The binder, an antibody Fv, covers a mostly helical surface of cytochrome b-c1 complex subunit 7 from Cyberlindnera jadinii. A patch of proline, leucine and tyrosine runs into a row of glutamates, beside a stretch of mixed charge.

Target sequence: MASHTSIVKAGDFILRTPVLRSIFVPAAKLFCAYSGYRQLGLKFDDLIHEENPTVQKALSRLPKDEIYARNFRMLTAAQCGITHHLLSADKALKPSEDTPYLLPYLLELEAEAAERVELDNVEVAK

Starting design: VH: QVQLVQSGAEVKKPGASVKVSCKASGYNITYRWMHWVRQAPGQGLEWMGYIFPALSFTKYNEKFKGKATMTSDTSASTAYMELSSLRSDDTAVYYCARNYRRFNRGFAYWGQGTTVTVSS VL: DIVMTQSPSTLSASVGDRVTITCKASQSIDDDLAWYQQKPGKAPKLLISDATTLQSGVPSRFSGSGSGTEFTLTISSLQPDDFATYFCQQYIWAPRTFGQGTKLEIK

All structures and binding changes here come from a computational model, not from measurement. Numbering is sequential along each chain, and residues without a chain label belong to the target. Each candidate is made from, and compared with, the parent, the best design so far.

Candidate 1 makes heavy-chain edits Y to K at position 27, S to D at 56 and R to Y at 101. The tyrosine grazes E115, the serine has no steady contact, and the arginine pairs with E123 near like-charged R116. Predicted binding is unchanged, and the parent stays. In a shifted pose, the new tyrosine hydrogen-bonds to R61 and E112, but salt bridges lost elsewhere may offset this.

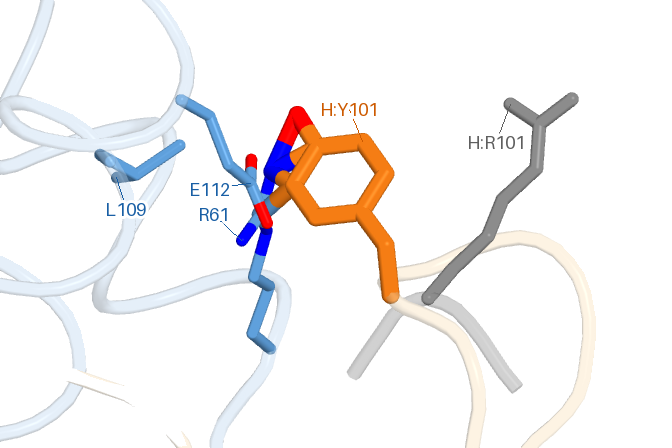
Heavy-chain R to Y at position 101 near R61, L109 and E112, with the old binder overlaid on the new pose (old side chain gray, new orange, target blue). Dashes in these pictures mark polar contacts in a single prediction; the discussion ignores those that don't recur across predictions.

Candidate 2 changes light-chain W to Y at position 93, where tryptophan rests against K64, D65 and Y68. The modelled interface holds level, and the edit is dropped. Tyrosine keeps those contacts and hydrogen-bonds to Y68, so another aromatic ring apparently serves.

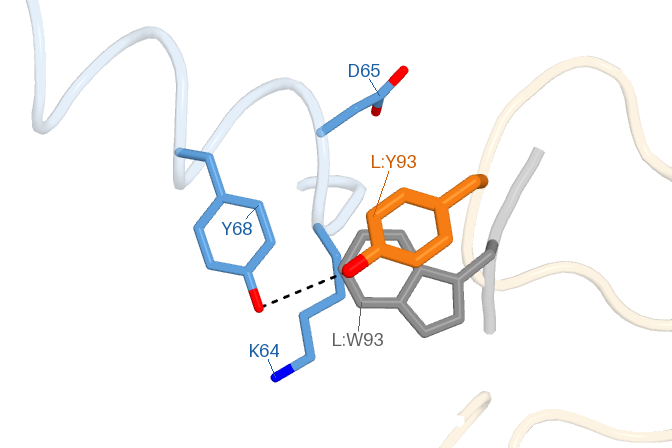
Light-chain W to Y at position 93, with K64, D65 and Y68.

Candidate 3 changes heavy-chain N to E at position 104, which has no lasting target contact. It is expected to be a weaker binder and is set aside. Its pose is too uncertain for contacts to explain why.

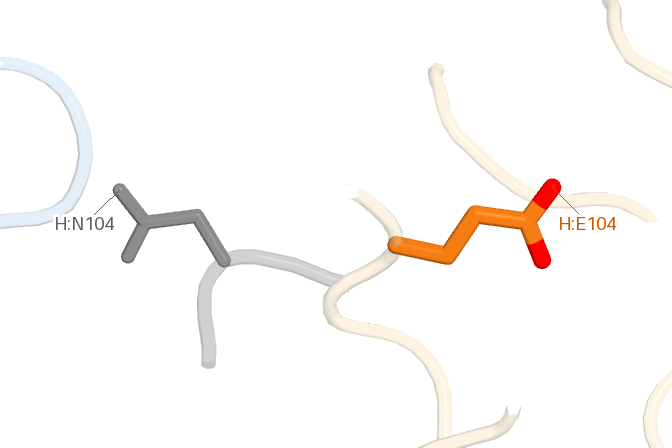
Heavy-chain N to E at position 104, with the old binder overlaid on the new pose and no target residue near enough to draw.

Candidate 4 combines heavy-chain R to K at position 98, a salt-bridge partner of E115, with light-chain W to Y at 93, against K64, D65 and Y68. Predicted binding is about the same, so the parent remains. The lysine loses E115 and the tyrosine loses Y68, suggesting that neither contact is essential here.

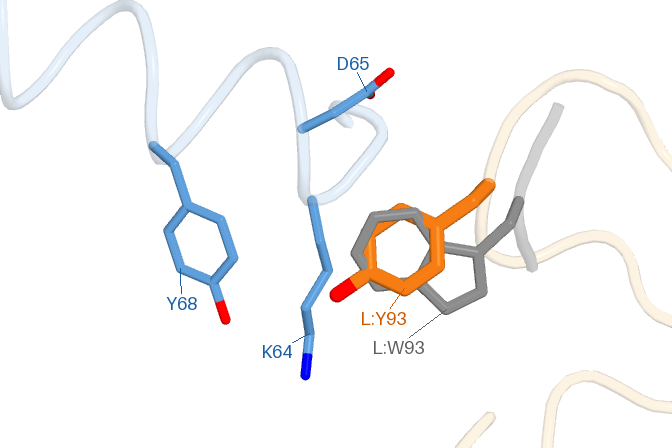
Light-chain W to Y at position 93, beside K64, D65 and Y68.

Candidate 5 makes heavy-chain edits W to M at position 33 and F to I at 57. The tryptophan lies against P104 and Y105 and hydrogen-bonds to E108, while the phenylalanine covers T99 and P104. The candidate ties by the score and is not kept. With no reliable pose, it is weak evidence that these rings are replaceable.

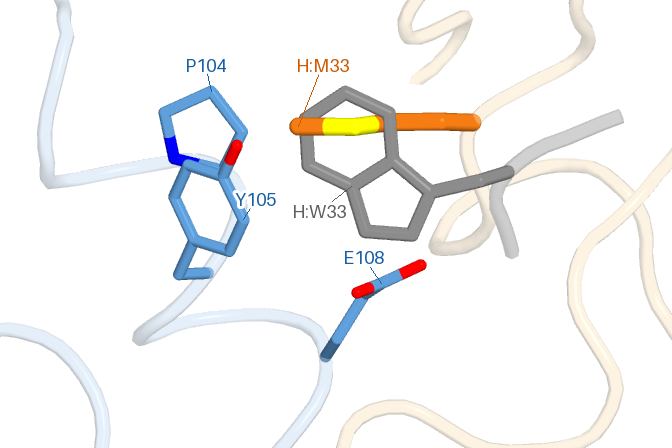
Heavy-chain W to M at position 33, with P104, Y105 and E108.

Candidate 6 changes light-chain A to T at position 94, where alanine has no steady partner. The modelled interface improves, and this becomes the parent. Threonine hydrogen-bonds to D65 through both backbone and side chain, a small hydroxyl donor plausibly suiting that carboxylate. The pose also shifts, and a new salt bridge from heavy-chain R32 to E112 may contribute.

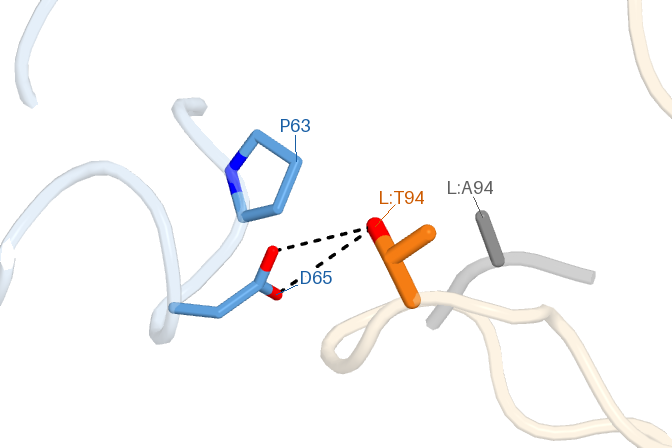
Light-chain A to T at position 94, with P63 and D65.

Candidate 7 changes light-chain D to W at position 30, where aspartate pairs with K64. Predicted binding is unchanged, and the aspartate stays. Tryptophan leans against K64, and this packing, with new contacts elsewhere, may compensate for lost salt bridges.

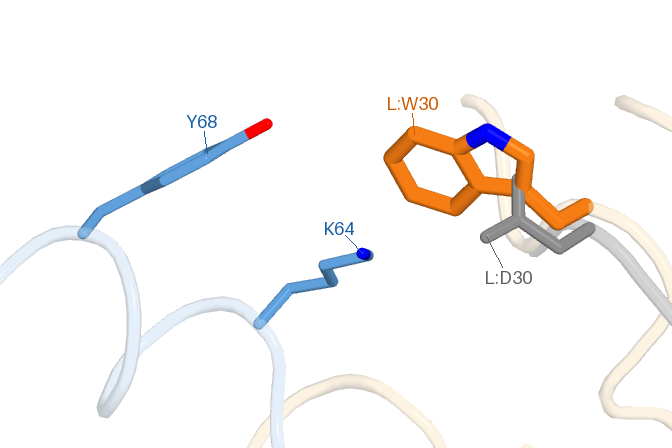
Light-chain D to W at position 30, with K64 and Y68.

Candidate 8 makes heavy-chain edits N to K at position 99 and F to D at 103. The asparagine brushes E108, and the phenylalanine sits among K57, A58, R61, Y105 and L109. This is expected to be a stronger binder, and both edits carry forward. Lysine forms a salt bridge with E108 despite nearby R61, while aspartate pairs with K57 and R61. Charge matching probably helps, though neither edit is tested alone.

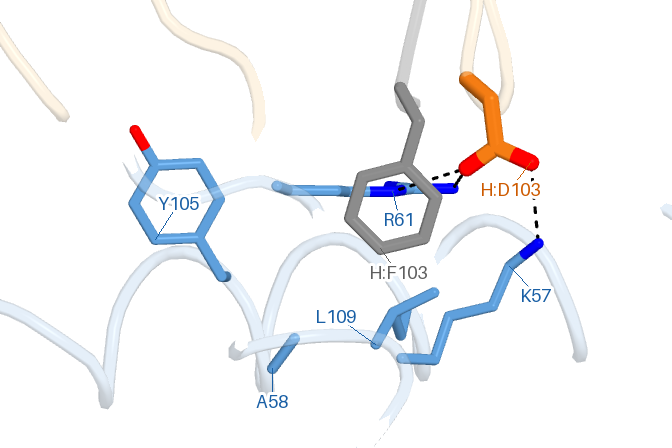
Heavy-chain F to D at position 103, with K57, A58, R61, Y105 and L109.

Candidate 9 changes W to V at both heavy-chain position 33, which covers P104 and Y105, and light-chain position 93, which covers K64, D65 and Y68. The modelled interface deteriorates sharply, and the parent stands. The heavy-chain valine offers only a backbone hydrogen bond to E108, and the light-chain valine touches only D65. Lost aromatic surface is the likely cost.

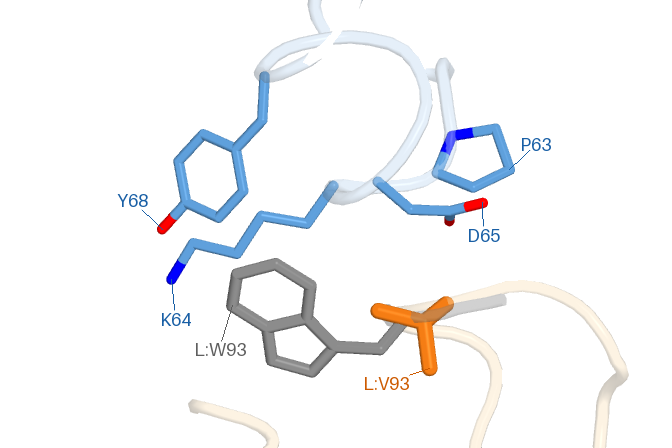
Light-chain W to V at position 93, with P63, K64, D65 and Y68.

Candidate 10 pairs heavy-chain F to H at position 57, over T99, P100 and P104, with light-chain W to V at 93, over K64, D65 and Y68. Predicted binding is reduced, and neither edit is kept. Histidine retains only P100 and valine loses Y68, so thinner packing at either site could be responsible.

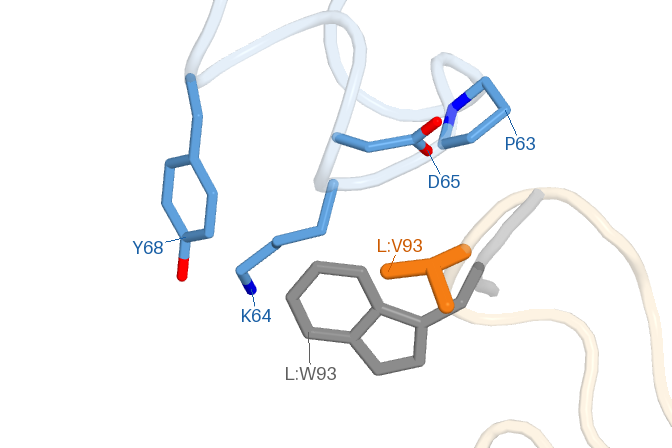
Light-chain W to V at position 93, beside P63, K64, D65 and Y68.

Candidate 11 makes heavy-chain edits K to H at position 99, R to A at 102 and R to P at 105. The lysine pairs with E108 near R61. Heavy-chain R102 hydrogen-bonds through its backbone to R61 and E112 but lies near R116, and heavy-chain R105 bonds to the backbone of R61. Slightly superior by the score, the candidate becomes the parent. Histidine hydrogen-bonds to E108, alanine keeps the backbone bonds and nestles against E108 and L109, and proline only grazes R61. Relief of like-charge repulsion may outweigh the losses, which include the bridge from heavy-chain D103 to R61.

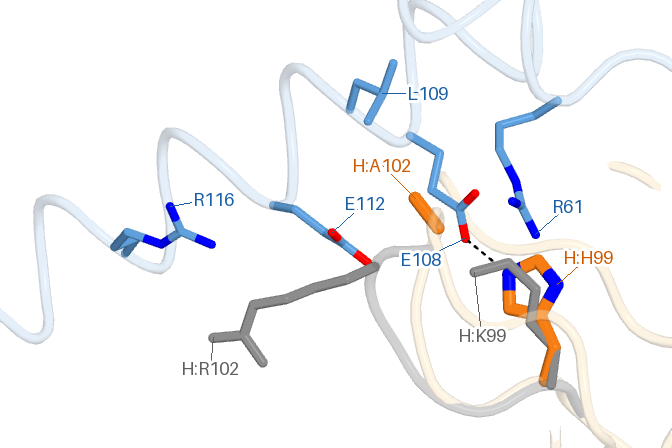
Heavy-chain R to A at position 102 and K to H at 99, with R61, E108, L109, E112 and R116.

Candidate 12 combines heavy-chain P to R at position 105 with light-chain I to D at 92. The proline skims R61, and the isoleucine touches K64 and shares a backbone hydrogen bond with it. Predicted binding is slightly improved, and both edits are kept. Arginine regains its bond to the R61 backbone, while aspartate preserves the K64 contacts and adds a salt bridge. Either could supply the gain.

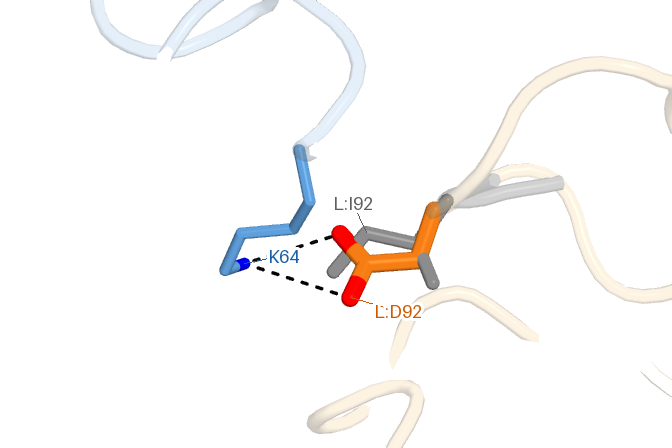
Light-chain I to D at position 92, with K64.

Candidate 13 changes heavy-chain L to W at position 55, where leucine fits among P100, L103, P104 and L107. It is expected to be a much weaker binder and is discarded. Tryptophan trades P100 for V25, while heavy-chain F52 loses L107 and heavy-chain F57 loses T99. The bulky ring seems to disturb its neighbours' fit.

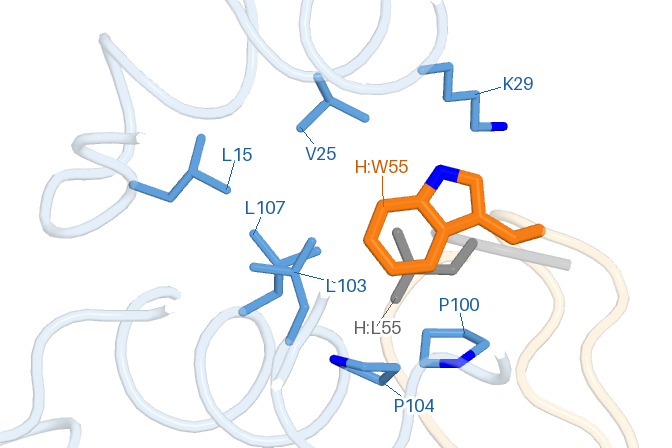
Heavy-chain L to W at position 55, with L15, V25, K29, P100, L103, P104 and L107.

Candidate 14 changes heavy-chain W to F at position 33, heavy-chain F to D at 57 and light-chain W to T at 93. The old rings respectively cover P104, Y105 and E108; T99, P100 and P104; and K64, D65 and Y68. It is inferior by the score, leaving the parent in place. Phenylalanine keeps its predecessor's partners, but aspartate touches only P100 and threonine only D65. Those small polar replacements are the likelier cause, although neither is isolated.

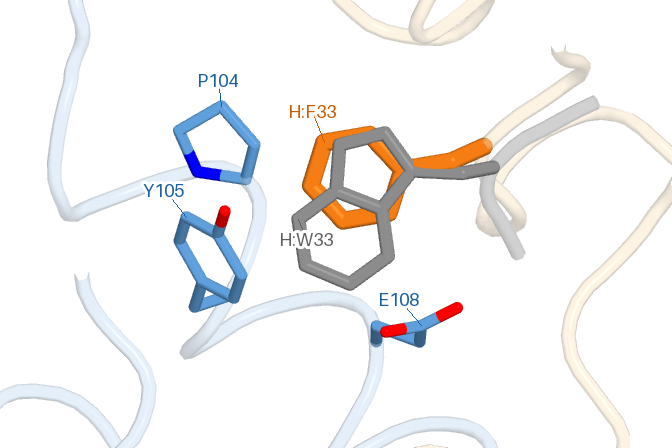
Heavy-chain W to F at position 33, with P104, Y105 and E108.

Candidate 15 changes heavy-chain Y to W at position 31, heavy-chain F to G at 52 and light-chain T to Y at 94. The old tyrosine bonds to R16 and touches L107 and A111, the phenylalanine covers P104 and L107, and the threonine bonds to D65. Predicted binding is greatly reduced, and the edits are dropped. In a shifted pose, tryptophan meets A111 and E115, and glycine has no steady contact. The new tyrosine reaches P63 and Y105 but holds D65 only through its backbone. Lost hydrophobic packing is plausibly part of the cost.

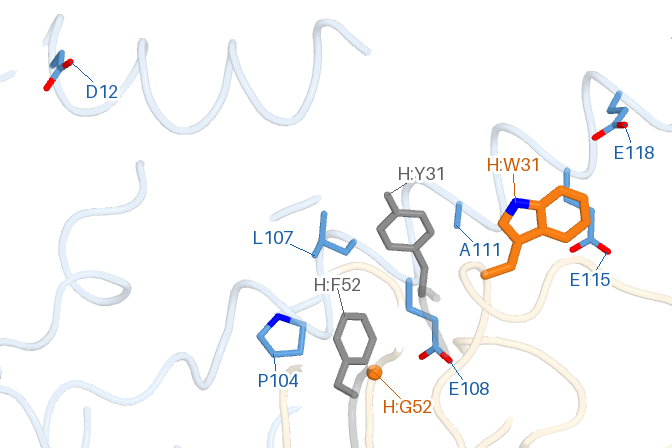
Heavy-chain Y to W at position 31 and F to G at 52, with D12, P104, L107, E108, A111, E115 and E118.

Candidate 16 changes heavy-chain W to T at position 33, where the ring lies across P104, Y105 and E108. The modelled interface deteriorates, so tryptophan stays. Threonine hydrogen-bonds to E108 through backbone and side chain, which apparently cannot replace the packing.

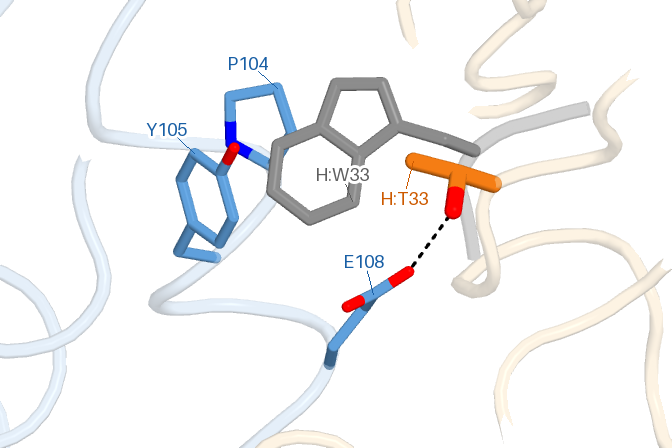
Heavy-chain W to T at position 33, with P104, Y105 and E108.

The best design is candidate 12, predicted to bind far better than the start. It differs by heavy-chain H99, A102 and D103 and light-chain D92 and T94.

Final design: VH: QVQLVQSGAEVKKPGASVKVSCKASGYNITYRWMHWVRQAPGQGLEWMGYIFPALSFTKYNEKFKGKATMTSDTSASTAYMELSSLRSDDTAVYYCARHYRADNRGFAYWGQGTTVTVSS VL: DIVMTQSPSTLSASVGDRVTITCKASQSIDDDLAWYQQKPGKAPKLLISDATTLQSGVPSRFSGSGSGTEFTLTISSLQPDDFATYFCQQYDWTPRTFGQGTKLEIK

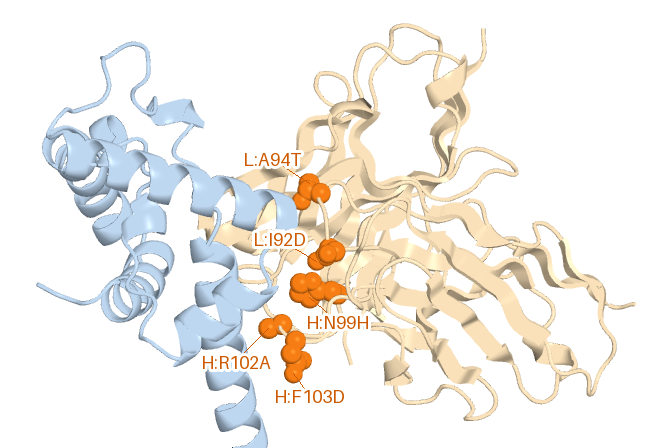
The whole final complex, with the target pale blue, the binder pale orange and side chains that differ from the start as orange spheres.

The predictions favor hydrophobic cover over the patch from P100 to L107, supplied by heavy-chain Y31, W33, F52, L55 and F57. Heavy-chain position 55 suits leucine far better than tryptophan, and heavy-chain position 33 suits a large nonpolar side chain better than threonine. Around K64, D65 and Y68, they favor a light chain with an aromatic ring at 93, threonine at 94 and possibly aspartate at 92.

Along E108, E112 and E115, the favored design places positive or hydrogen-bonding partners, heavy-chain R32 and H99, with small, neutral heavy-chain A102 alongside and heavy-chain R105 holding the R61 backbone. The predictions argue against overfilling the hydrophobic patch, replacing contacting rings with small side chains and, more tentatively, crowding positive charge against the side chains of R61 and R116.